# Interface replacements in an antibody Fv designed against a YCII-related protein

A tyrosine on one helix of the target met both antibody chains in the starting model. The target was a YCII-related domain-containing protein from Actinomycetes, and the binder was an antibody Fv.

Target sequence: MKYAMLIFGDDREWSGLSPAEEQDAMKQVYDWYERWQPTGKIADGGAELQPRETAKTVRADGTGQPMISDGPYLELKEVIGAVVMLECDDIDEAARIAATWPLTAGMSALEVRPVMSREQL

Starting Fv: VH: QVQLQQSGPRLVRPSQTLSLTCAISGDSKVDNYAAWSWIRQSPSRGLEWLGRTYKKGEWHDDYAVSVKSRITVNPDTSRNQFTLQLNSVTPEDTALYYCARSPLVFGRPTSLFTYWGQGTLVTVSS VL: QSALTQPASVSGSPGQSITISCTGTSSDVGLLNTVSWYQQHPDKAPKVLLYEATLRKSGVSSRFSGSKSGNTASLTISGLQAEDQADYHCSSLDENGLIVFGGGTKLTVL

Co-folded model of the target and the binder:
């Protein structure tokens, strides 16, 4: 069963890291992938997103017409920064795997949710 | 821990197909979230990456431009291995062939070849 | 010809530091930190030393360090030892995500 692992953080804190701090954070990300790649628990998909300033938000305006604005959907301290897809037996396993992700500046919280399958609809 | 064990013929005639197999053992499967590459080495060309296969939802293949018209890298999930097929070989394809595994990070291939096979010296001659 | 340029050979004495360069373009070395370094002893498969230009693989001696400036990545070996005598290779990704290697450097410890 697939689970979306959504990685949140303050990308402004990430941008403020020294080169050494950024390299240390990347080392921990590489170590996480090396740990889980041989287990088959990392599924398809996955992407690291650019900073929130590169986002566009599309919403209906007061008349129902599409409106495009700069920036993320919500003005929050922490925004989505990456997505990783997991292949696990249950949500508790997916959460245990996610708990091993490096929680550093710019990657401060994770949310894990089951992916809807067509059979469940 | 991952081990890569290579097999295949050591002599191939010009114009024939070179076929090599890389068997995967230990804690890894060929359909894991990793890239599986073939790399060859010769005195005249040094190390030369030939191509890779990896599963990212679907199977993906990337090949070096120099061999793209002649190469196939195939996964075999039932035998937990992957193969190199290089068609229409010439003496310039004589080399020590390696299989190797690298991680995918955020869905992207890397140049980090952590695990290597033992190497297979293949001679292409009449 | 390799896509990345390395010196064909370098030499040093025990206890010295030596540096091996790996020069490419902005698209394979300059803009991204996708460079890896390998050590290869005779009749052995390459062994990864560094990745992401500067990160040391677990179990690799701190005598090995990496840096990058412009389109040139560098491997530095400090406190040179006889067992460091080997071939050294750099690799990276090009703009299309394909792997490119350097031509290799033979290190001799005198």
């Amino acid at each position: 069963m697939k689970y979306a692992m959504l990685i949140f953080g303050d990308d402004r804190e990430w941008s403020g890291l020294s080169p050494a701090e950024e390299q240390d954070a990347m080392k921990q990300v590489y170590d996480w992938y090396e740990r889980w790649q041989p287990t088959g628990k990392i599924a398809d998909g996955g992407a690291e997103l650019q900073p929130r300033e590169t986002a566009k938000t599309v919403r209906a305006d007061g008349t129902g017409q599409p409106m495009i604005s700069d920036g993320p959907y919500l003005e929050l301290k922490e925004v989505i920064g990456a997505v990783v897809m997991l292949e696990c037996d249950d949500i508790d396993e997916a959460a245990r795997i996610a708990a091993t992700w490096p929680l550093t500046a710019g990657m401060s919280a994770l949310e894990v949710r089951p992916v809807m399958s067509r059979e469940q609809l | 821990q991952v081990q890569l064990q290579q097999s295949g013929p050591r002599l191939v005639r010009p114009s024939q197909t070179l076929s090599l197999t890389c068997a995967i053992s230990g804690d890894s499967k060929v359909d894991n979230y990793a890239a599986w590459s073939w790399i060859r080495q010769s005195p005249s060309r040094g190390l030369e990456w030939l191509g890779r296969t990896y599963k990212k939802g679907e199977w993906h293949d990337d090949y070096a431009v120099s061999v793209k018209s002649r190469i196939t890298v195939n996964p075999d999930t039932s035998r937990n291995q992957f193969t190199l097929q290089l068609n229409s070989v010439t003496p310039e394809d004589t080399a020590l062939y390696y299989c190797a595994r690298s991680p995918l990070v955020f869905g992207r291939p890397t140049s980090l070849f952590t695990y290597w096979g033992q190497g297979t010296l293949v001679t292409v001659s009449s | 010809q390799s896509a990345l340029t390395q010196p064909a050979s370098v030499s040093g004495s025990p206890g010295q530091s030596i540096t091996i360069s790996c020069t490419g373009t902005s698209s394979d070395v300059g803009l991204l930190n996708t460079v890896s370094w390998y050590q290869q002893h005779p009749d052995k498969a390459p062994k990864v030393l560094l990745y992401e230009a500067t990160l040391r693989k677990s179990g690799v001696s701190s005598r090995f360090s990496g840096s990058k400036s412009g389109n040139t990545a560098s491997l530095t070996i400090s406190g040179l030892q006889a067992e460091d005598q080997a071939d050294y290779h750099c690799s990276s990704l090009d703009e299309n995500g394909l792997i490119v290697f350097g031509g290799g450097t033979k290190l001799t410890v005198l």

Every structure and effect reported here was computed, not measured. Binder residues carry a VH or VL prefix, and unprefixed residues belong to the target. Numbering is sequential along each chain and follows no antibody scheme.

At the start, VH V105, VH T110, VH L112, VL Y51 and VL E52 surrounded that tyrosine, Y30. VH F106 reached from CDR-H3 to V29, A47, E48, A82 and W101, while CDR-H1 ran alongside Q37, P38 and I42.

Step 1. For VH L104P, VH L112F and VL K57H together, predicted binding deteriorated sharply from the starting design, which remained the current lead. In CDR-H3, the backbone of VH L104 had hydrogen-bonded to Q37, and VH L112 had rested against Y30. In CDR-L2, VL K57 had formed a salt bridge with E34. Proline restricts the backbone and lacks an amide hydrogen, phenylalanine needs more room, and histidine is mostly uncharged. Any of these could have mattered, but the variant had no reliable placement to inspect.

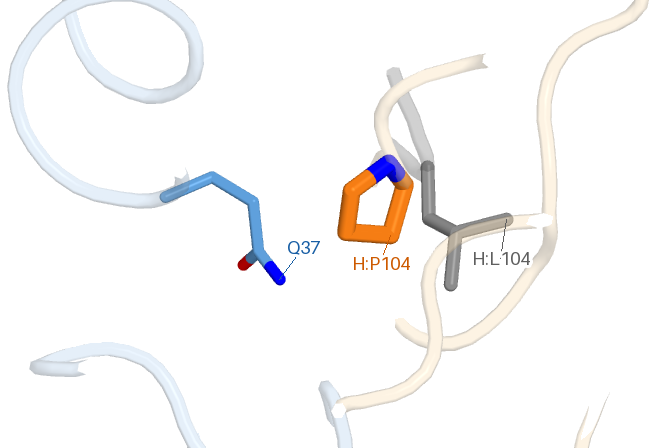
VH L104P beside Q37, with the old side chain in gray, the new one in orange and the target residue in blue. In every panel, a dashed line is a polar contact in that particular model; some don't hold up in repeat predictions, and the text doesn't count them.

Step 2. VH L104I, VH F106W and VH G107Y were flagged for a large predicted loss of affinity and were dropped. These CDR-H3 positions had faced Q37, the pocket lined by A82 and W101, and G46, respectively. The new contacts were uncertain. Tryptophan may have overfilled the pocket, or the loop may have needed the small size and flexibility of glycine.

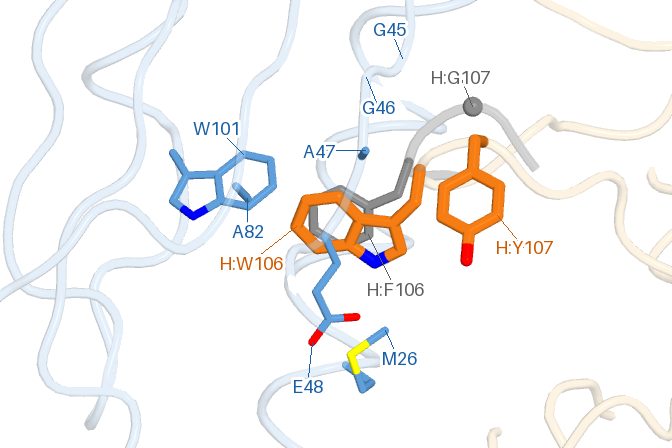
VH F106W and VH G107Y near target residues including G46, A82 and W101.

Step 3. The modeled complex suggested that VH Y33T, VH K56Q and VH R101L tightened binding, and this variant became the current lead. In CDR-H1, the smaller VH T33 kept the backbone hydrogen bond to Q37, gave up contact with Y33 and reached A43. It bonded to the backbone of I42 where the tyrosine had bonded to that of G45. In CDR-H2, VH Q56 settled against D44, which the lysine had only grazed. In CDR-H3, VH L101 lost the arginine's faint contact with P38. Meanwhile VH V2 met P38, and VH S28 and VH N32 gained hydrogen bonds to its backbone. A closer fit along this edge may explain the gain, although no replacement was isolated.

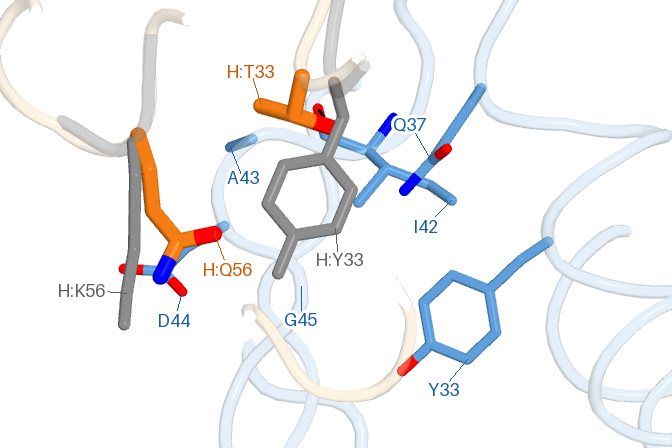
VH Y33T and VH K56Q with target residues Y33, Q37 and I42 through G45.

Step 4. When VH T33R and VL Y51W were introduced into the current lead, predicted binding weakened greatly, and neither was kept. VH T33 had fitted against I42 and A43, and the framework residue VL Y51 against Y30. Both replacements added bulk, so crowding was plausible, but the model gave no dependable complex to confirm it.

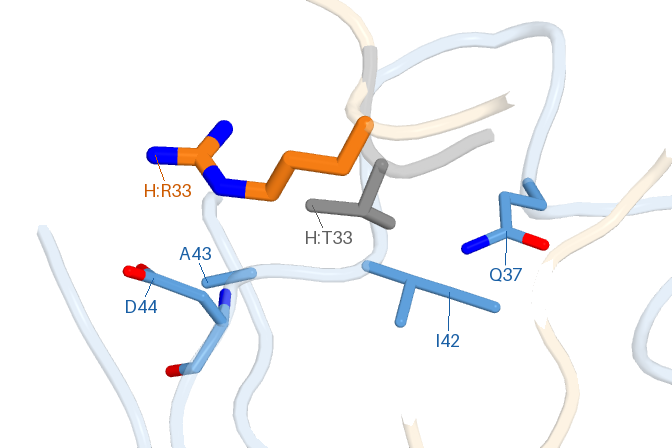
VH T33R with target residues Q37, I42, A43 and D44.

Step 5. The VH F106N and VL T54H replacements severely compromised predicted affinity and were discarded. VH F106 had occupied the largely nonpolar pocket, and VL T54 in CDR-L2 had hydrogen-bonded to Q23. The variant could not be positioned with confidence. A small polar amide probably substituted poorly for the ring, though the histidine may also have contributed.

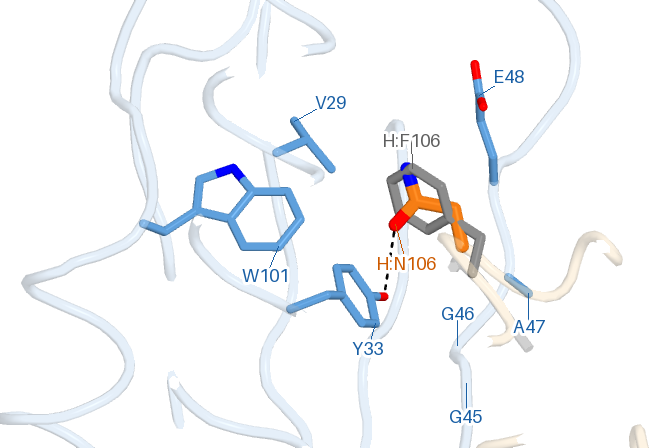
VH F106N among target residues including V29, Y33, A47 and W101.

Step 6. The variant with VH F106Q and VL S58Q was expected to bind far less tightly than the current lead, which stood. Glutamine again put a polar group where the ring had met A82 and W101. The CDR-L2 replacement may also have disrupted the hydrogen bond from VL S58 to K27. No trustworthy arrangement emerged to test either inference.

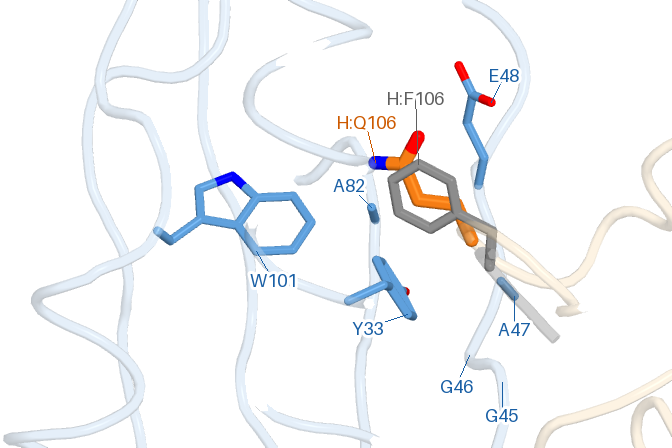
VH F106Q among target residues including Y33, E48, A82 and W101.

Step 7. With VH T33Y, VH Q56K and VL A53V, predicted binding persisted about unchanged, and the current lead was retained. The restored VH Y33 lay against I42, D44 and G45 and bonded to the G45 backbone. VH K56 still met D44, and VL position 53 made no consistent target contact. Hydrogen bonds from VH S28 to P38 and from VH G107 to G45 disappeared. This near tie cautioned against crediting step 3 simply to its threonine and glutamine.

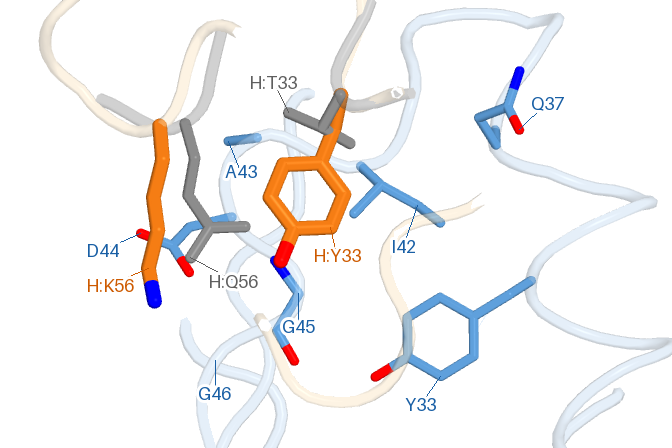
VH T33Y and VH Q56K near target residues including Q37, I42, D44 and G45.

Step 8. A large predicted loss of affinity followed VH S28Y, VH F106L and VL L55K, so none was carried forward. VH S28 had hydrogen-bonded to P38, and VL L55 in CDR-L2 had lain across Q23, M26 and K27. The new geometry was unresolved. Leucine may have underfilled the pocket left by VH F106, tyrosine may have crowded P38, or lysine may have been repelled by K27.

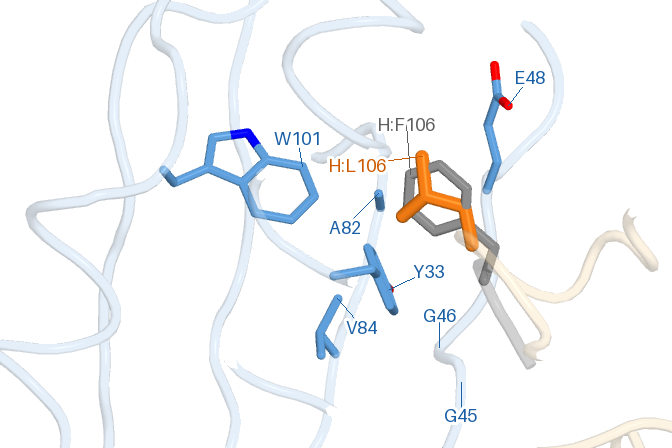
VH F106L among target residues including Y33, A82, V84 and W101.

Step 9. The model suggested that VH S28G, VH T114S and VL L55I did not appreciably change binding, and they were not adopted. VH S114 in CDR-H3 retained a hydroxyl and the hydrogen bond to E34, while VL I55 covered the same residues as leucine. VH G28 lost the bonds to P38, but a new backbone bond from VH K29 to P38 may have compensated. VL T54 now bonded to Q23 through its own backbone.

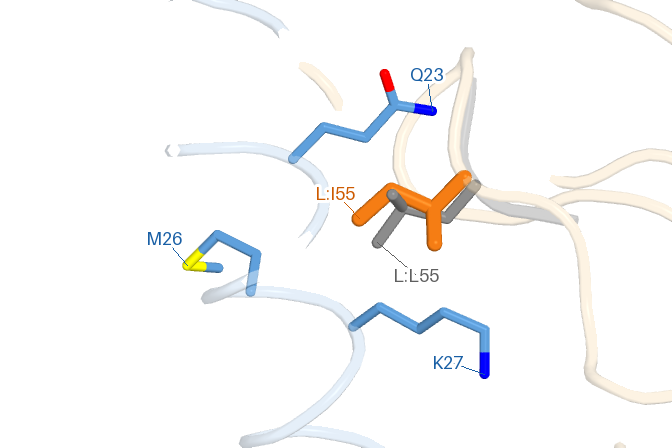
VL L55I with target residues Q23, M26 and K27.

Step 10. When VH Q56E and VL L55I were introduced, predicted binding improved, and both entered the current lead. VH E56 stayed against D44 and added a hydrogen bond to the G45 backbone, while VL I55 preserved the contacts with Q23, M26 and K27. A carboxylate is a good partner for a backbone amide, which may have helped. However, it sat close to the like charge of D44, and VH S28 and VH N32 each lost a bond to P38, so the contacts explained the gain only partly.

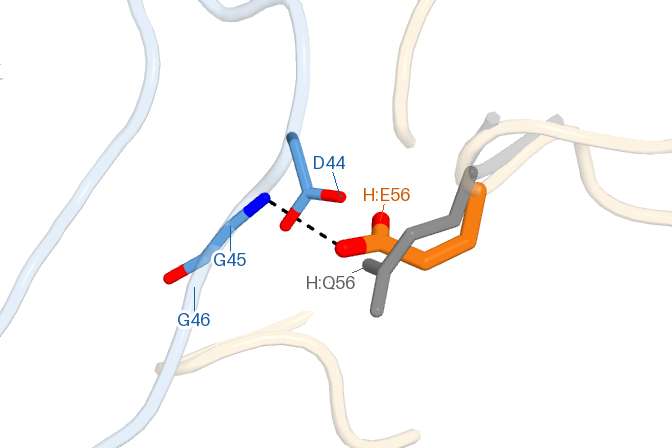
VH Q56E with target residues D44, G45 and G46.

Step 11. The VH F106L, VH G107K and VL I55R replacements greatly reduced computed affinity and were rejected. No credible complex was obtained. As in step 8, the pocket lost its aromatic occupant and a positive charge was introduced near K27, so these explanations could not be separated. Lysine also added bulk where VH G107 had skimmed G45 and G46.

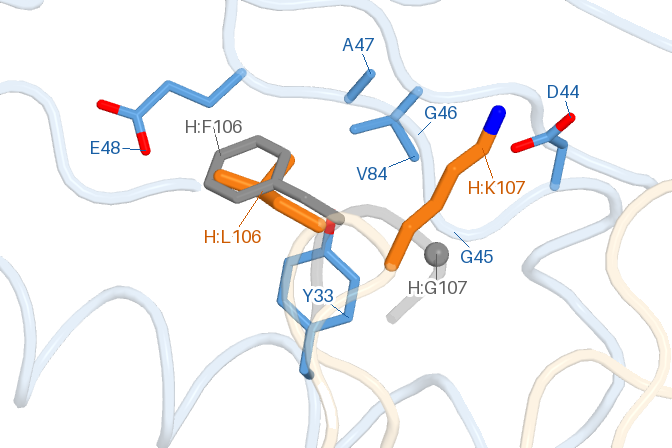
VH F106L and VH G107K near target residues Y33, D44 through E48, and V84.

Step 12. The variant carrying VH E56Y, VH L112Q and VL Y51P was expected to bind much less tightly than the current lead and was set aside. VH L112 and VL Y51 had both flanked Y30, and a polar amide and a proline plausibly stripped away some of that cover. Tyrosine also displaced the carboxylate beside G45. The resulting contacts could not be assigned reliably.

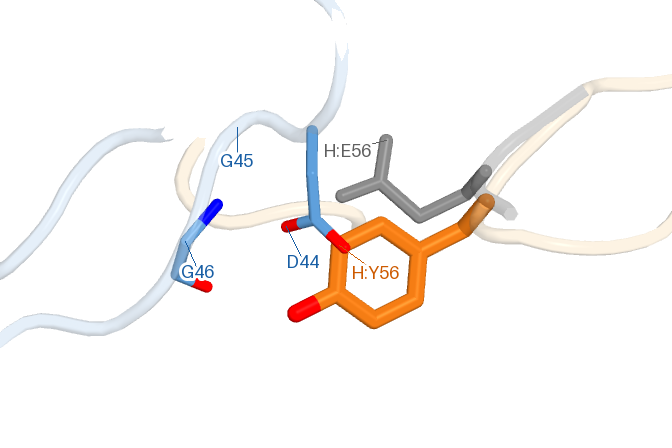
VH E56Y, superimposed on the earlier design's pose, with target residues D44, G45 and G46.

Step 13. For VH A34G, VH L101R and VL T34S, predicted binding improved, and the variant became the current lead. Whereas VH L101 had made no stable contact, the restored arginine hydrogen-bonded to Q37 and lay against P38. VH G34, like the alanine, only brushed Q37, and VL S34 in CDR-L1 stayed out of steady contact. VH T33 gained a hydrogen bond to Q37, VH S28 regained its bond to P38, and the charges of VH E56 and D44 were no longer close. Because removing this arginine had accompanied a gain in step 3, its value probably depended on its neighbors.

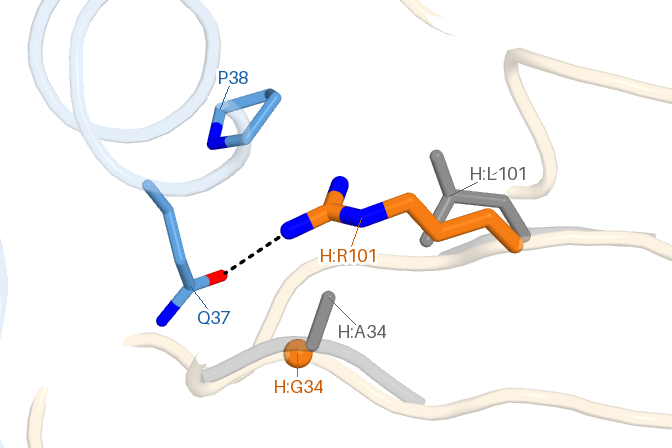
VH L101R and VH A34G with target residues Q37 and P38.

Step 14. VH N32S and VL Y51E were flagged for a steep fall in predicted affinity and were not kept. VH N32 in CDR-H1 had touched G40 and bonded to its backbone, and VL Y51 had leaned on Y30. Serine may have been too short, and glutamate offered charge in place of an aromatic surface. The modeled placement was too uncertain to distinguish these causes.

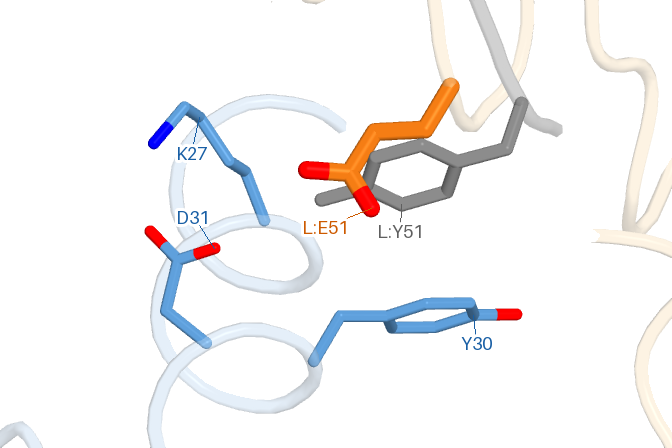
VL Y51E with target residues K27, Y30 and D31.

The best design overall came from step 13 and was predicted to bind far better than the start, with a confidently modeled interface. Its net replacements were VH Y33T, VH A34G, VH K56E, VL T34S and VL L55I.

Final Fv: VH: QVQLQQSGPRLVRPSQTLSLTCAISGDSKVDNTGAWSWIRQSPSRGLEWLGRTYKEGEWHDDYAVSVKSRITVNPDTSRNQFTLQLNSVTPEDTALYYCARSPLVFGRPTSLFTYWGQGTLVTVSS VL: QSALTQPASVSGSPGQSITISCTGTSSDVGLLNSVSWYQQHPDKAPKVLLYEATIRKSGVSSRFSGSKSGNTASLTISGLQAEDQADYHCSSLDENGLIVFGGGTKLTVL

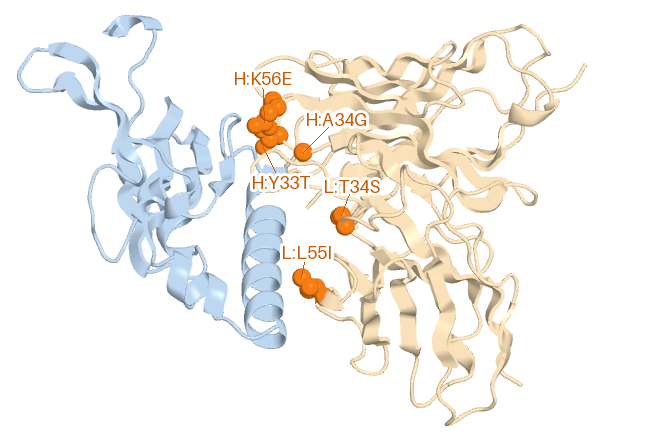
The whole final complex, with the target in pale blue, the binder in pale orange and side chains that differ from the start as orange spheres.

The predictions favored preserving two largely nonpolar regions: phenylalanine at VH 106 against A47, A82, V84 and W101, with glycine beside it at VH 107, and the enclosure of Y30 that included VH L112 and VL Y51. Every variant altering these four positions fared much worse, although each carried other replacements too. Along the helix, the models favored leucine or isoleucine at VL 55, with a small hydroxyl side chain at VH 114 and lysine at VL 57 facing E34.

Predicted gains accompanied adjustments facing Q37 through G45, where the best design offered hydrogen bonds from VH N32, VH T33, VH E56 and VH R101. Tyrosine was also tolerated at VH 33. The predictions argued against resizing the pocket phenylalanine or making it polar, enlarging the adjacent glycine, disturbing the cover on Y30, and placing positive charge beside K27.